# Side-chain replacements in a minibinder for a bacterial pyrophosphokinase

The starting design is an 89-residue minibinder that rests two helices against its target, bacterial 2-amino-4-hydroxy-6-hydroxymethyldihydropteridine pyrophosphokinase.

Target sequence: MAEVYLSLGSNLGDREKYLKEAVKRLKSNRNIVLKNLSPIYETKPVGYLEQDNFLNAAILIETDLTPYELLDVTTSIEAELKRERTIKWGPRTIDIDILLYDGFILHDEKLTIPHPHMWERVFVLIPLRDINPSLNKNGLSIDELIQRLIDKQGVWLYKKDWCEEV

Starting design: QYQELFQQFQRIYLTGFDIKKQFPDNPEVQKLYAALRPFFHLLVRRQKAFMTPAGVRKLRRAVRKLSRELRRVERITGFRSGRSGHHRR

Backbone model:
């Protein structure tokens, strides 16, 4: 069994509903065990026009799926939830990103682990810290990484407890 | 070299994964994937050990063996990974 950290994000439609549905579908997979779930956070889009704010969360799972098998599962969930909107493909209804897969390093055109941008995104790091405050990059704690970024990116708690709803 | 061999294994695994998705009930496809999947887990679990000279030799042997098995299964199924460059990367 591998320990895997995932990032969830939604900025279109009923954002909270899409986060909950993504978690429910991950939990329904017999090869996935949900281990932990962060609060939901809200963030402002950077540099773009008038988009809705993102809702973001992090989750920890255990799985015996390979990284590519897991990518197929997360991609399928994204497609299913996008298809439930009838027609117009706007900005992402739901994004499910693989952040870490145990301590593995993988570089490929389809999948890079650790996720190439996770350490620069406070909307990933804050939920991730709630799950595992001991994470670090090259000796810099997750708290230190967040502190270097927080003045440049706005992140607010949206919903603290939602585990009974998934 | 480790990087080149790892990339060769990744291509073999992905092709076998695609074949399994298209031919899930074929016994020879099942046998191929049953060999690929545990080796992928081993390689990922022991990644640093495979970077050593002894690990590289082991990886090279596995890549050669699994490549031959993949080509045999490709012939049996008629699977062609090269037809659409958009789908096999």
């Amino acid at each position: 069994m591998a320990e895997v950290y995932l990032s969830l994000g939604s900025n279109l439609g009923d954002r909270e509903k899409y986060l909950k549905e993504a978690v429910k579908r991950l939990k329904s997979n017999r090869n996935i065990v949900l281990k932990n779930l962060s609060p939901i956070y809200e963030t402002k889009p950077v540099g773009y026009l008038e988009q809705d704010n993102f809702l973001n969360a992090a989750i920890l799972i255990e799985t015996d799926l390979t990284p590519y098998e897991l990518l197929d599962v997360t991609t399928s969930i994204e497609a299913e939830l996008k298809r439930e909107r009838t027609i117009k493909w706007g900005p992402r209804t739901i994004d499910i990103d693989i952040l870490l897969y145990d301590g593995f390093i993988l570089h490929d055109e389809k999948l890079t682990i650790p996720h190439p941008h996770m350490w620069e995104r406070v909307f990933v790091l804050i939920p991730l810290r709630d799950i595992n405050p001991s994470l670090n990059k090259n000796g810099l704690s997750i708290d230190e990484l967040i502190q270097r970024l927080i003045d440049k990116q706005g992140v607010w708690l949206y919903k603290k407890d939602w585990c009974e709803e998934v | 070299q480790y990087q080149e061999l790892f990339q060769q294994f990744q291509r073999i695994y992905l092709t076998g994964f695609d074949i399994k998705k298209q031919f899930p009930d074929n016994p020879e496809v099942q046998k191929l994937y049953a060999a690929l999947r545990p080796f992928f887990h081993l390689l990922v679990r022991r990644q640093k050990a495979f970077m050593t000279p002894a690990g590289v030799r082991k990886l090279r042997r596995a890549v050669r063996k699994l490549s031959r098995e993949l080509r045999r299964v490709e012939r049996i199924t008629g699977f062609r990974s090269g037809r659409s460059g958009h789908h096999r990367r």

The binder's first helix lies along target residues T66, Y68, E69 and D72 and reaches the strand residue L106. Its second helix meets the target from D64 to E69, where a loop leads into a helix, and extends to Y101 and F104.

All structures here are computed, so read every effect on binding as a prediction and not a measurement. Each design is compared with the parent sequence, meaning the best design up to that point.

## Design 1: K21H

On the binder's first helix, K21 forms a salt bridge with target D72. What happens when histidine takes its place?

Result: The replacement is predicted to weaken binding, and K21 stays. H21 still hydrogen-bonds to D72, but histidine is mostly uncharged at neutral pH and probably attracts the carboxylate less than lysine does.

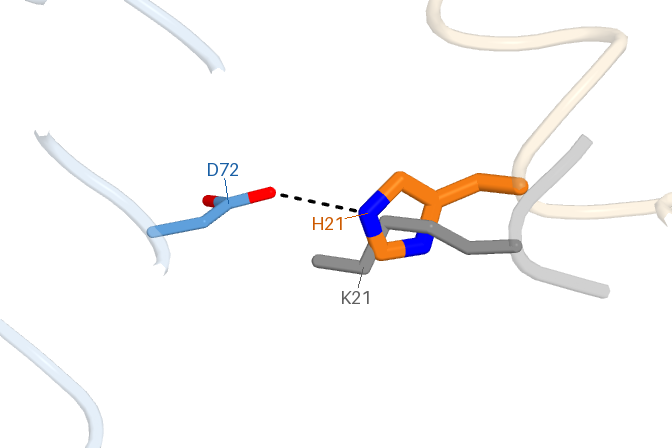
K21H beside target D72, with the old side chain in gray, the new one in orange and the target in blue. Only one of the repeated predictions is pictured each time, with dashes for its possible hydrogen bonds; the text counts only contacts that most of the models share.

## Design 2: F40L

F40, on the binder's second helix, rests against target T66, P67 and Y68. How does leucine compare?

Result: Predicted affinity decreases, so F40 remains. L40 touches target T66 and F104 but loses P67 and Y68, while binder L14 gains contact with target D108. The broad aromatic ring seems to cover the start of the target helix better.

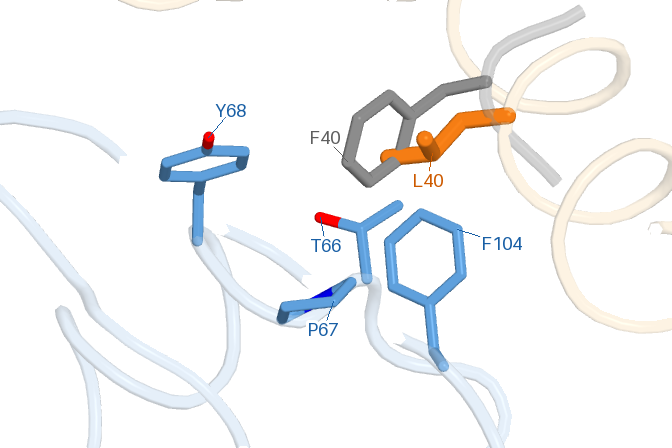
F40L with target T66, P67, Y68 and F104.

## Design 3: K21R

Binder K21, the salt-bridge partner of target D72, now becomes arginine. What does a different positive side chain do?

Result: Arginine is expected to hurt, and the parent sequence stands. R21 keeps the salt bridge and lies against D72, but its charge also comes near target K110. Repulsion may explain the loss, with lysine supplying the charge that histidine lacks while avoiding this close approach.

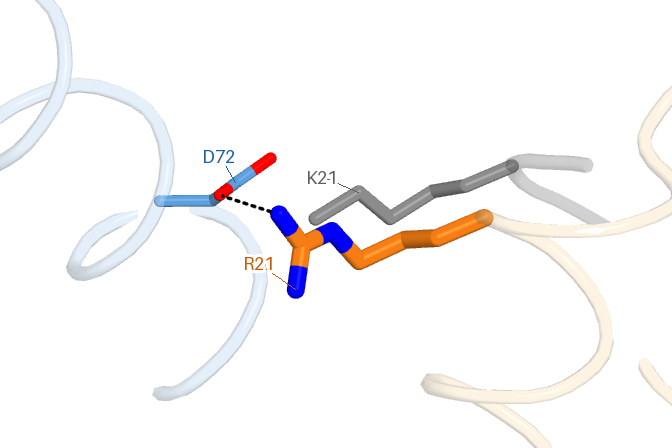
K21R next to target D72.

## Design 4: F17L

F17, on the binder's first helix, lies against the acidic target residues E69 and D72. What is the effect of leucine here?

Result: This replacement is predicted to boost binding greatly, and L17 enters the parent sequence. It contacts target Y68 in place of the acids. A likely reason is that leucine finds a more hydrophobic partner, while the carboxylates are freed from a bulky nonpolar neighbor.

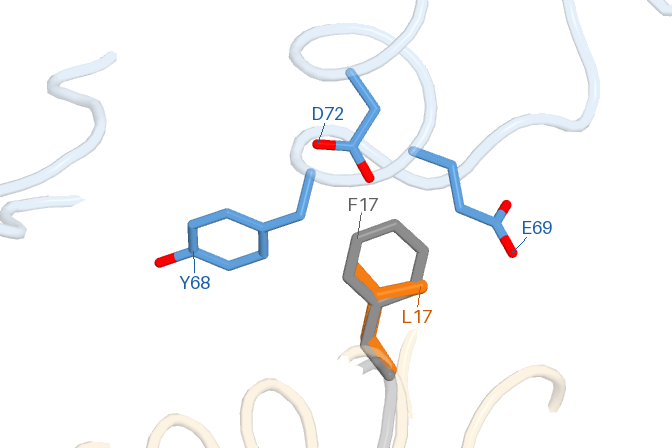
F17L among target Y68, E69 and D72.

## Design 5: L14Q

L14, on the binder's first helix, touches target Y68. How does the polar side chain of glutamine fare there?

Result: Predicted affinity increases, and Q14 is carried forward. It still touches Y68, and binder L17 gains contact with target E69. An amide may suit this spot near target D108, though the contacts at position 14 do not themselves explain the gain.

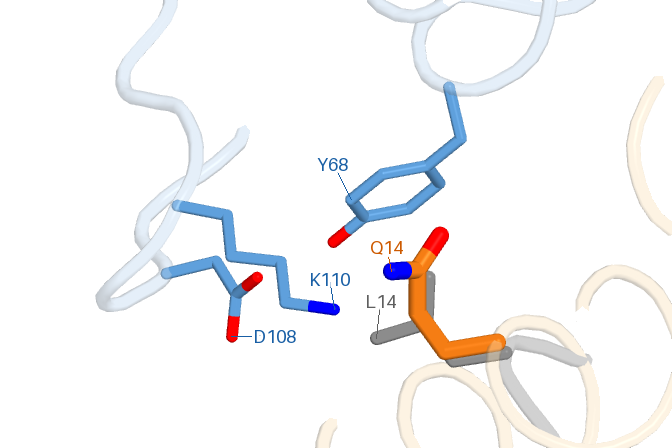
L14Q with target Y68, D108 and K110.

## Design 6: Q10F and R37Y

Binder Q10, on the first helix, hydrogen-bonds to target Y68 and touches L106. Binder R37, on the second, forms a salt bridge with target E69 and a hydrogen bond to the D64 backbone. What if both become aromatic?

Result: The pair is predicted to diminish binding sharply and is dropped. The binder can no longer be placed reliably on the target. Losing arginine's charge is a plausible cause, but the two replacements cannot be judged separately.

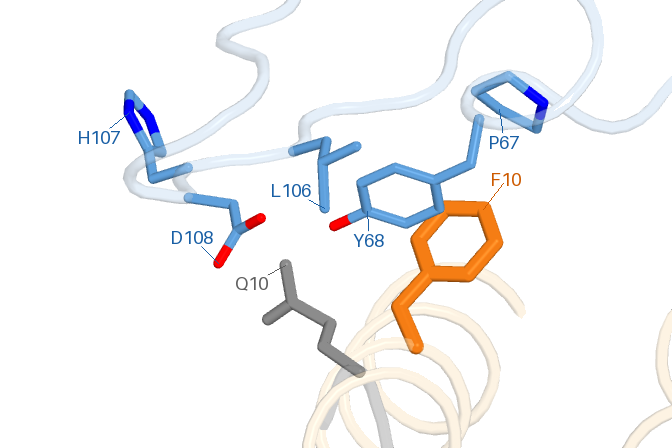
Q10F with target P67, Y68, L106, H107 and D108.

## Design 7: Y13E

Y13, on the binder's first helix, lies against target T66 and Y68 and hydrogen-bonds to T66. What does glutamate do in its place?

Result: Predicted affinity decreases steeply, so Y13 stays. No dependable bound structure emerges. Presumably the design suffers from losing the ring, from putting a negative charge near target E69, or from both.

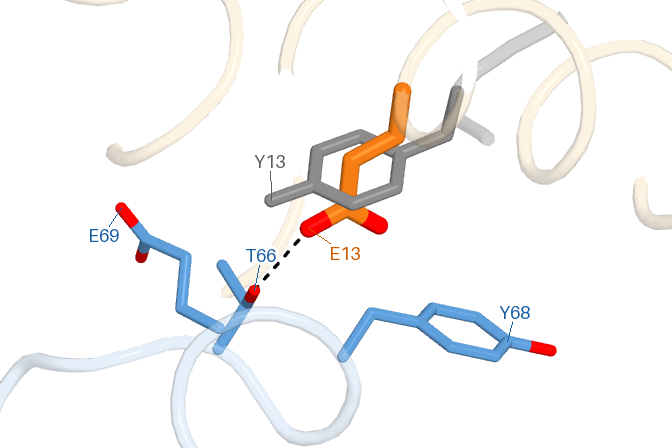
Y13E near target T66, Y68 and E69.

## Design 8: Q10V and V44I

Binder Q10 hydrogen-bonds to target Y68 and touches L106, while V44, on the binder's second helix, meets target Y101 and F104. How do valine at 10 and isoleucine at 44 perform together?

Result: They are predicted to strengthen binding, and both join the parent sequence. V10 rests against Y68, giving up the hydrogen bond and the L106 contact. I44 keeps its aromatic neighbors and also reaches target P67. Its extra carbon may fill this hydrophobic patch better, but neither replacement is tested alone.

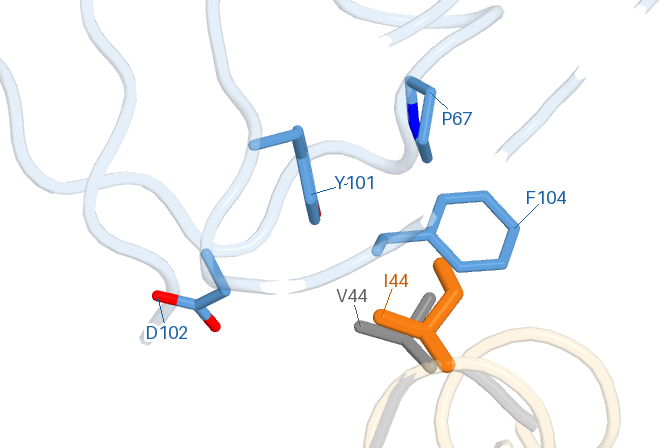
V44I with target P67, Y101, D102 and F104.

## Design 9: F6M

F6, early in the binder's first helix, now contacts target F104 and L106. What follows from exchanging its ring for a flexible methionine?

Result: Predicted affinity is about the same, and F6 is retained. M6 touches F104 but not L106, which suggests that this position tolerates some variation in hydrophobic shape.

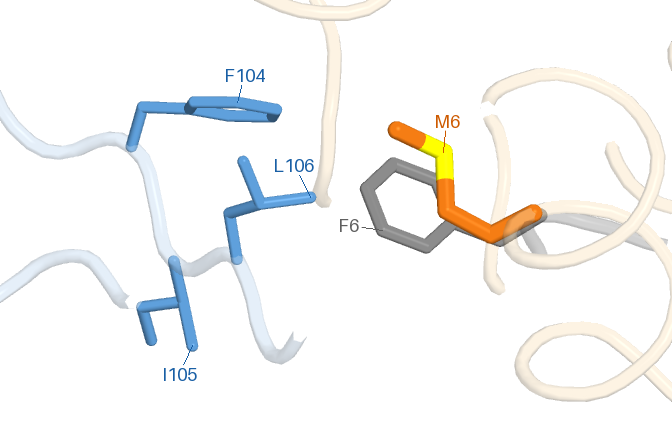
F6M beside target F104, I105 and L106.

## Design 10: Q47V

In the parent sequence, Q47 on the second helix touches target F104 and I105 and hydrogen-bonds to the I105 backbone. How does valine compare?

Result: Valine is expected to hurt and is not kept. V47 makes no lasting contact with the target, and a new salt bridge between binder D18 and target K110 does not make up the difference. Valine is probably too short, and its side chain cannot hydrogen-bond.

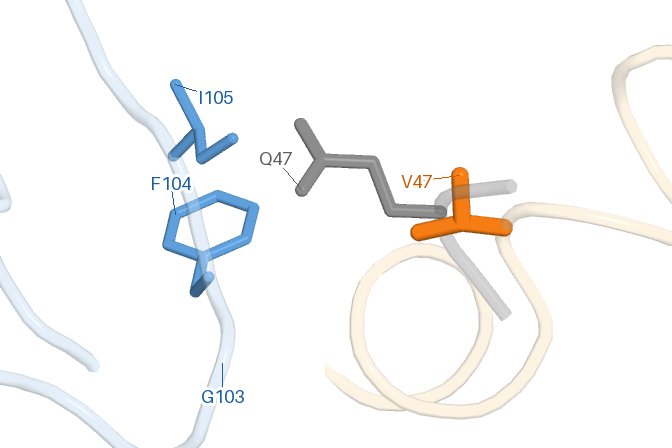
Q47V with target G103, F104 and I105.

## Design 11: V10S

Binder V10 sits against target Y68. What changes with a small, polar serine?

Result: Binding is predicted to stay roughly level, so V10 remains. S10 both touches Y68 and hydrogen-bonds to it, and binder Y13 gains a hydrogen bond to target E69. The new bonds may only repay the cost of taking polar groups out of water.

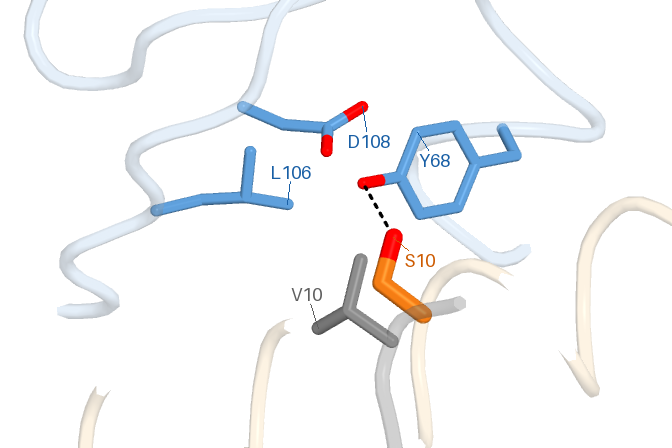
V10S with target Y68, L106 and D108.

## Design 12: F6Y

Binder F6 leans on target F104 and L106. What does adding a hydroxyl to its ring do?

Result: Tyrosine is predicted to weaken binding, and the parent sequence keeps F6. Y6 retains those neighbors and adds a hydrogen bond to the target I105 backbone, so the contacts do not explain the loss. Partly burying the hydroxyl may cost more than the bond returns.

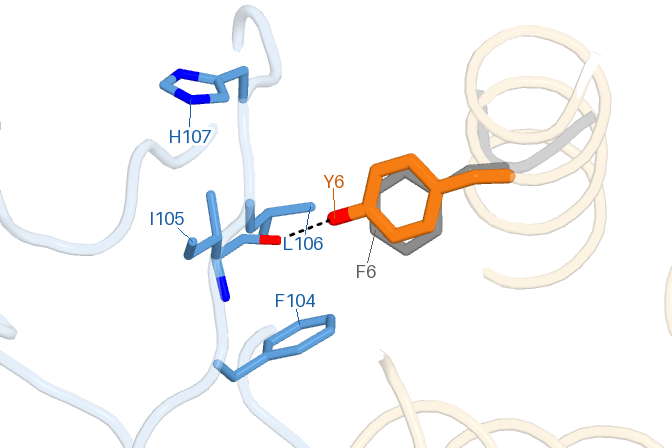
F6Y alongside target F104, I105, L106 and H107.

## Design 13: Y13F

Binder Y13 contacts target T66 and Y68, with a hydrogen bond to T66. What happens without its hydroxyl?

Result: Little change in binding is expected, and Y13 stays. F13 loses the hydrogen bond but still lies against both residues. Taken with Y13E, this suggests that the ring matters more than the hydroxyl.

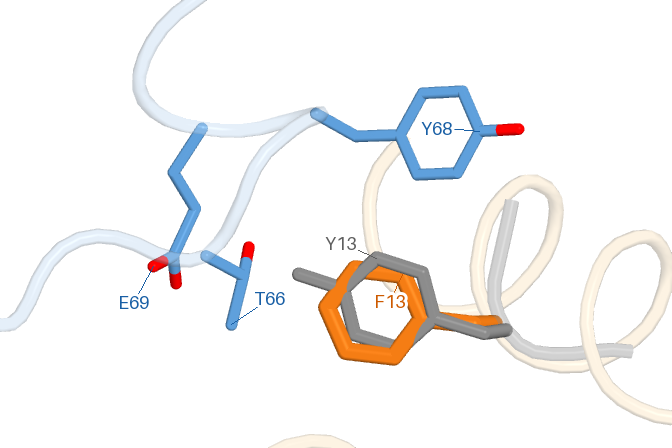
Y13F with target T66, Y68 and E69.

## Design 14: L17E and F40W

Binder L17 touches target Y68 and E69, and binder F40 covers target T66, P67, Y68 and F104. How does the design fare with glutamate at 17 and tryptophan at 40?

Result: The combination is expected to hurt badly, and neither replacement is kept. The modeled complex is too uncertain to read contacts from. E17 could be repelled by target E69, and W40 could be too large for its site, but their shares of the loss are unknown.

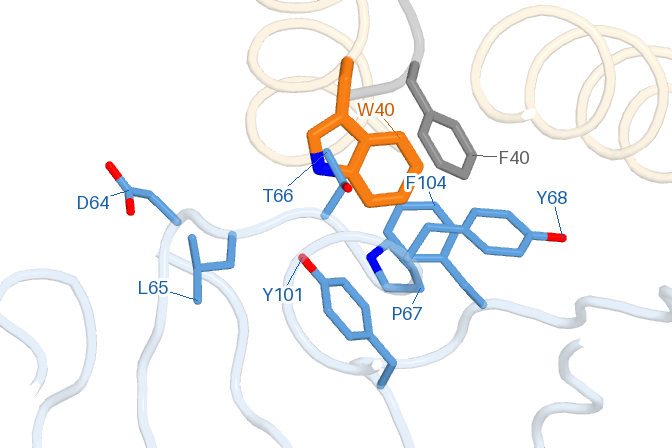
F40W with target D64 through Y68, Y101 and F104.

## Design 15: R37E and I44L

Binder R37 pairs with target E69 and hydrogen-bonds to the D64 backbone, while binder I44 meets target P67, Y101 and F104. What comes of glutamate at 37 together with leucine at 44?

Result: Predicted affinity decreases greatly, leaving the parent sequence as it is. The binder has no trustworthy position on the target. Reversing the charge beside E69 is the likelier cause chemically, although leucine's different branching may contribute.

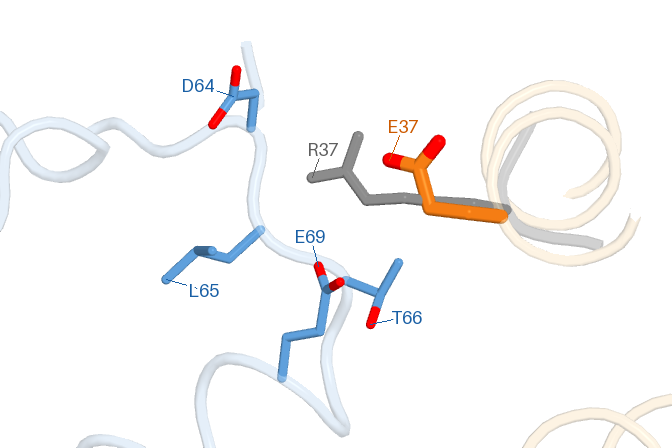
R37E near target D64, L65, T66 and E69.

## Design 16: Q14L

Binder Q14 touches target Y68 and, in the current parent sequence, hydrogen-bonds to target D108. What does restoring the original leucine do?

Result: Predicted affinity holds about steady, and Q14 is retained. L14 keeps the Y68 contact without the hydrogen bond, and binder L17 loses touch with target E69. Glutamine's earlier advantage does not reappear, perhaps because positions 10 and 44 have changed since then.

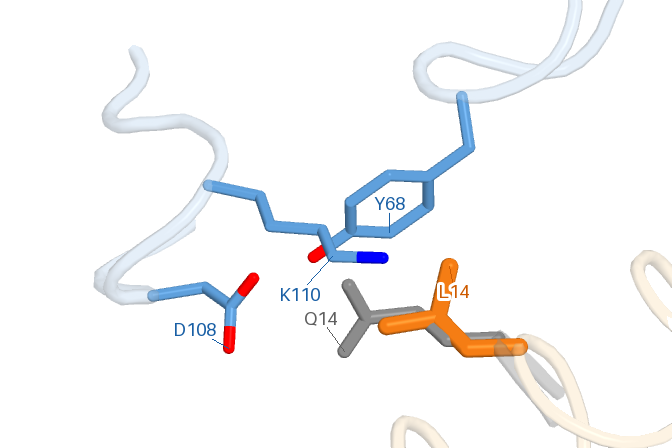
Q14L with target Y68, D108 and K110.

## Design 17: Y33K

Y33, on the binder's second helix, lies against target E69 and hydrogen-bonds to it. How does lysine do beside this acid?

Result: The replacement is predicted to diminish binding and is dropped. K33 only grazes E69, binder L17 loses its contact with that residue, and binder Y13 gains a hydrogen bond to it. Tyrosine's rigid ring probably holds its hydroxyl in place, whereas the flexible lysine does not settle into a salt bridge.

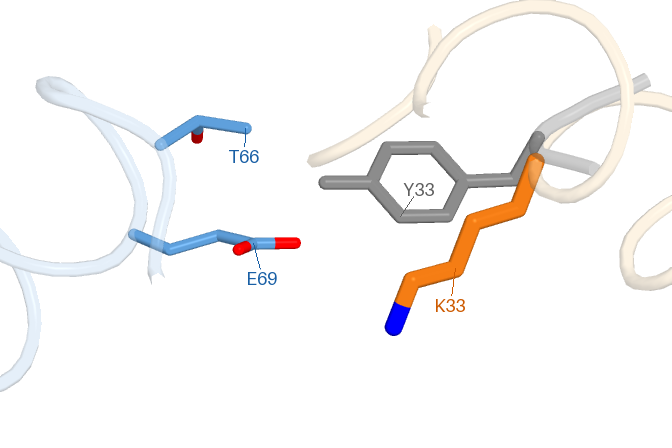
Y33K with target T66 and E69.

## The design with Q10V, L14Q, F17L and V44I

Design 8 is the best overall. Its four replacements together are predicted to strengthen binding greatly over the starting design, and its interface is modeled with confidence.

Final sequence: QYQELFQQFVRIYQTGLDIKKQFPDNPEVQKLYAALRPFFHLLIRRQKAFMTPAGVRKLRRAVRKLSRELRRVERITGFRSGRSGHHRR

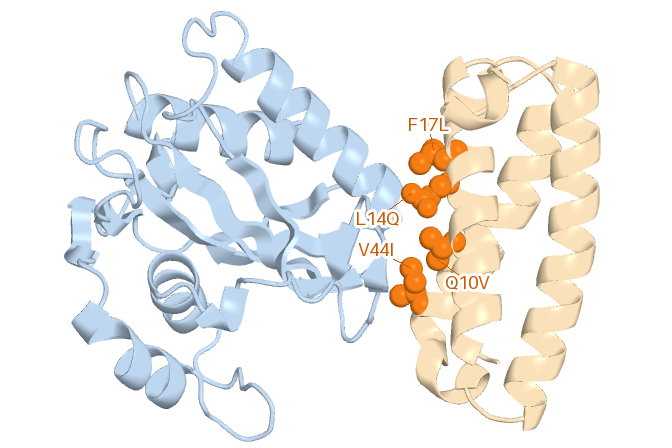
The whole final complex, with the target in pale blue, the binder in pale orange and the side chains that differ from the start as orange spheres.

## What this target wants from a binder

The predictions favor hydrophobic cover over target T66, P67, Y68, Y101 and F104. On the binder, that means aromatic rings at 13 and 40 and leucine at 17, the single replacement with the largest predicted gain. Isoleucine at 44 is favored in combination with valine at 10. Position 10 also accepts serine, position 6 takes phenylalanine or methionine, and position 14 takes glutamine or leucine in the final design.

Around this center, the models favor well-placed polar groups: binder K21 for target D72, binder Y33 and R37 for target E69, and binder Q47 for the target I105 backbone. The case for R37 rests on paired replacements only. Binder H41 joins it in bonding to the target D64 backbone but is never varied.

The predictions argue against histidine or arginine at 21, tyrosine at 6, lysine at 33, leucine at 40 and valine at 47. They also caution against acidic side chains near target E69: every design with glutamate at 13, 17 or 37 has far lower predicted affinity, although only Y13E is tested alone.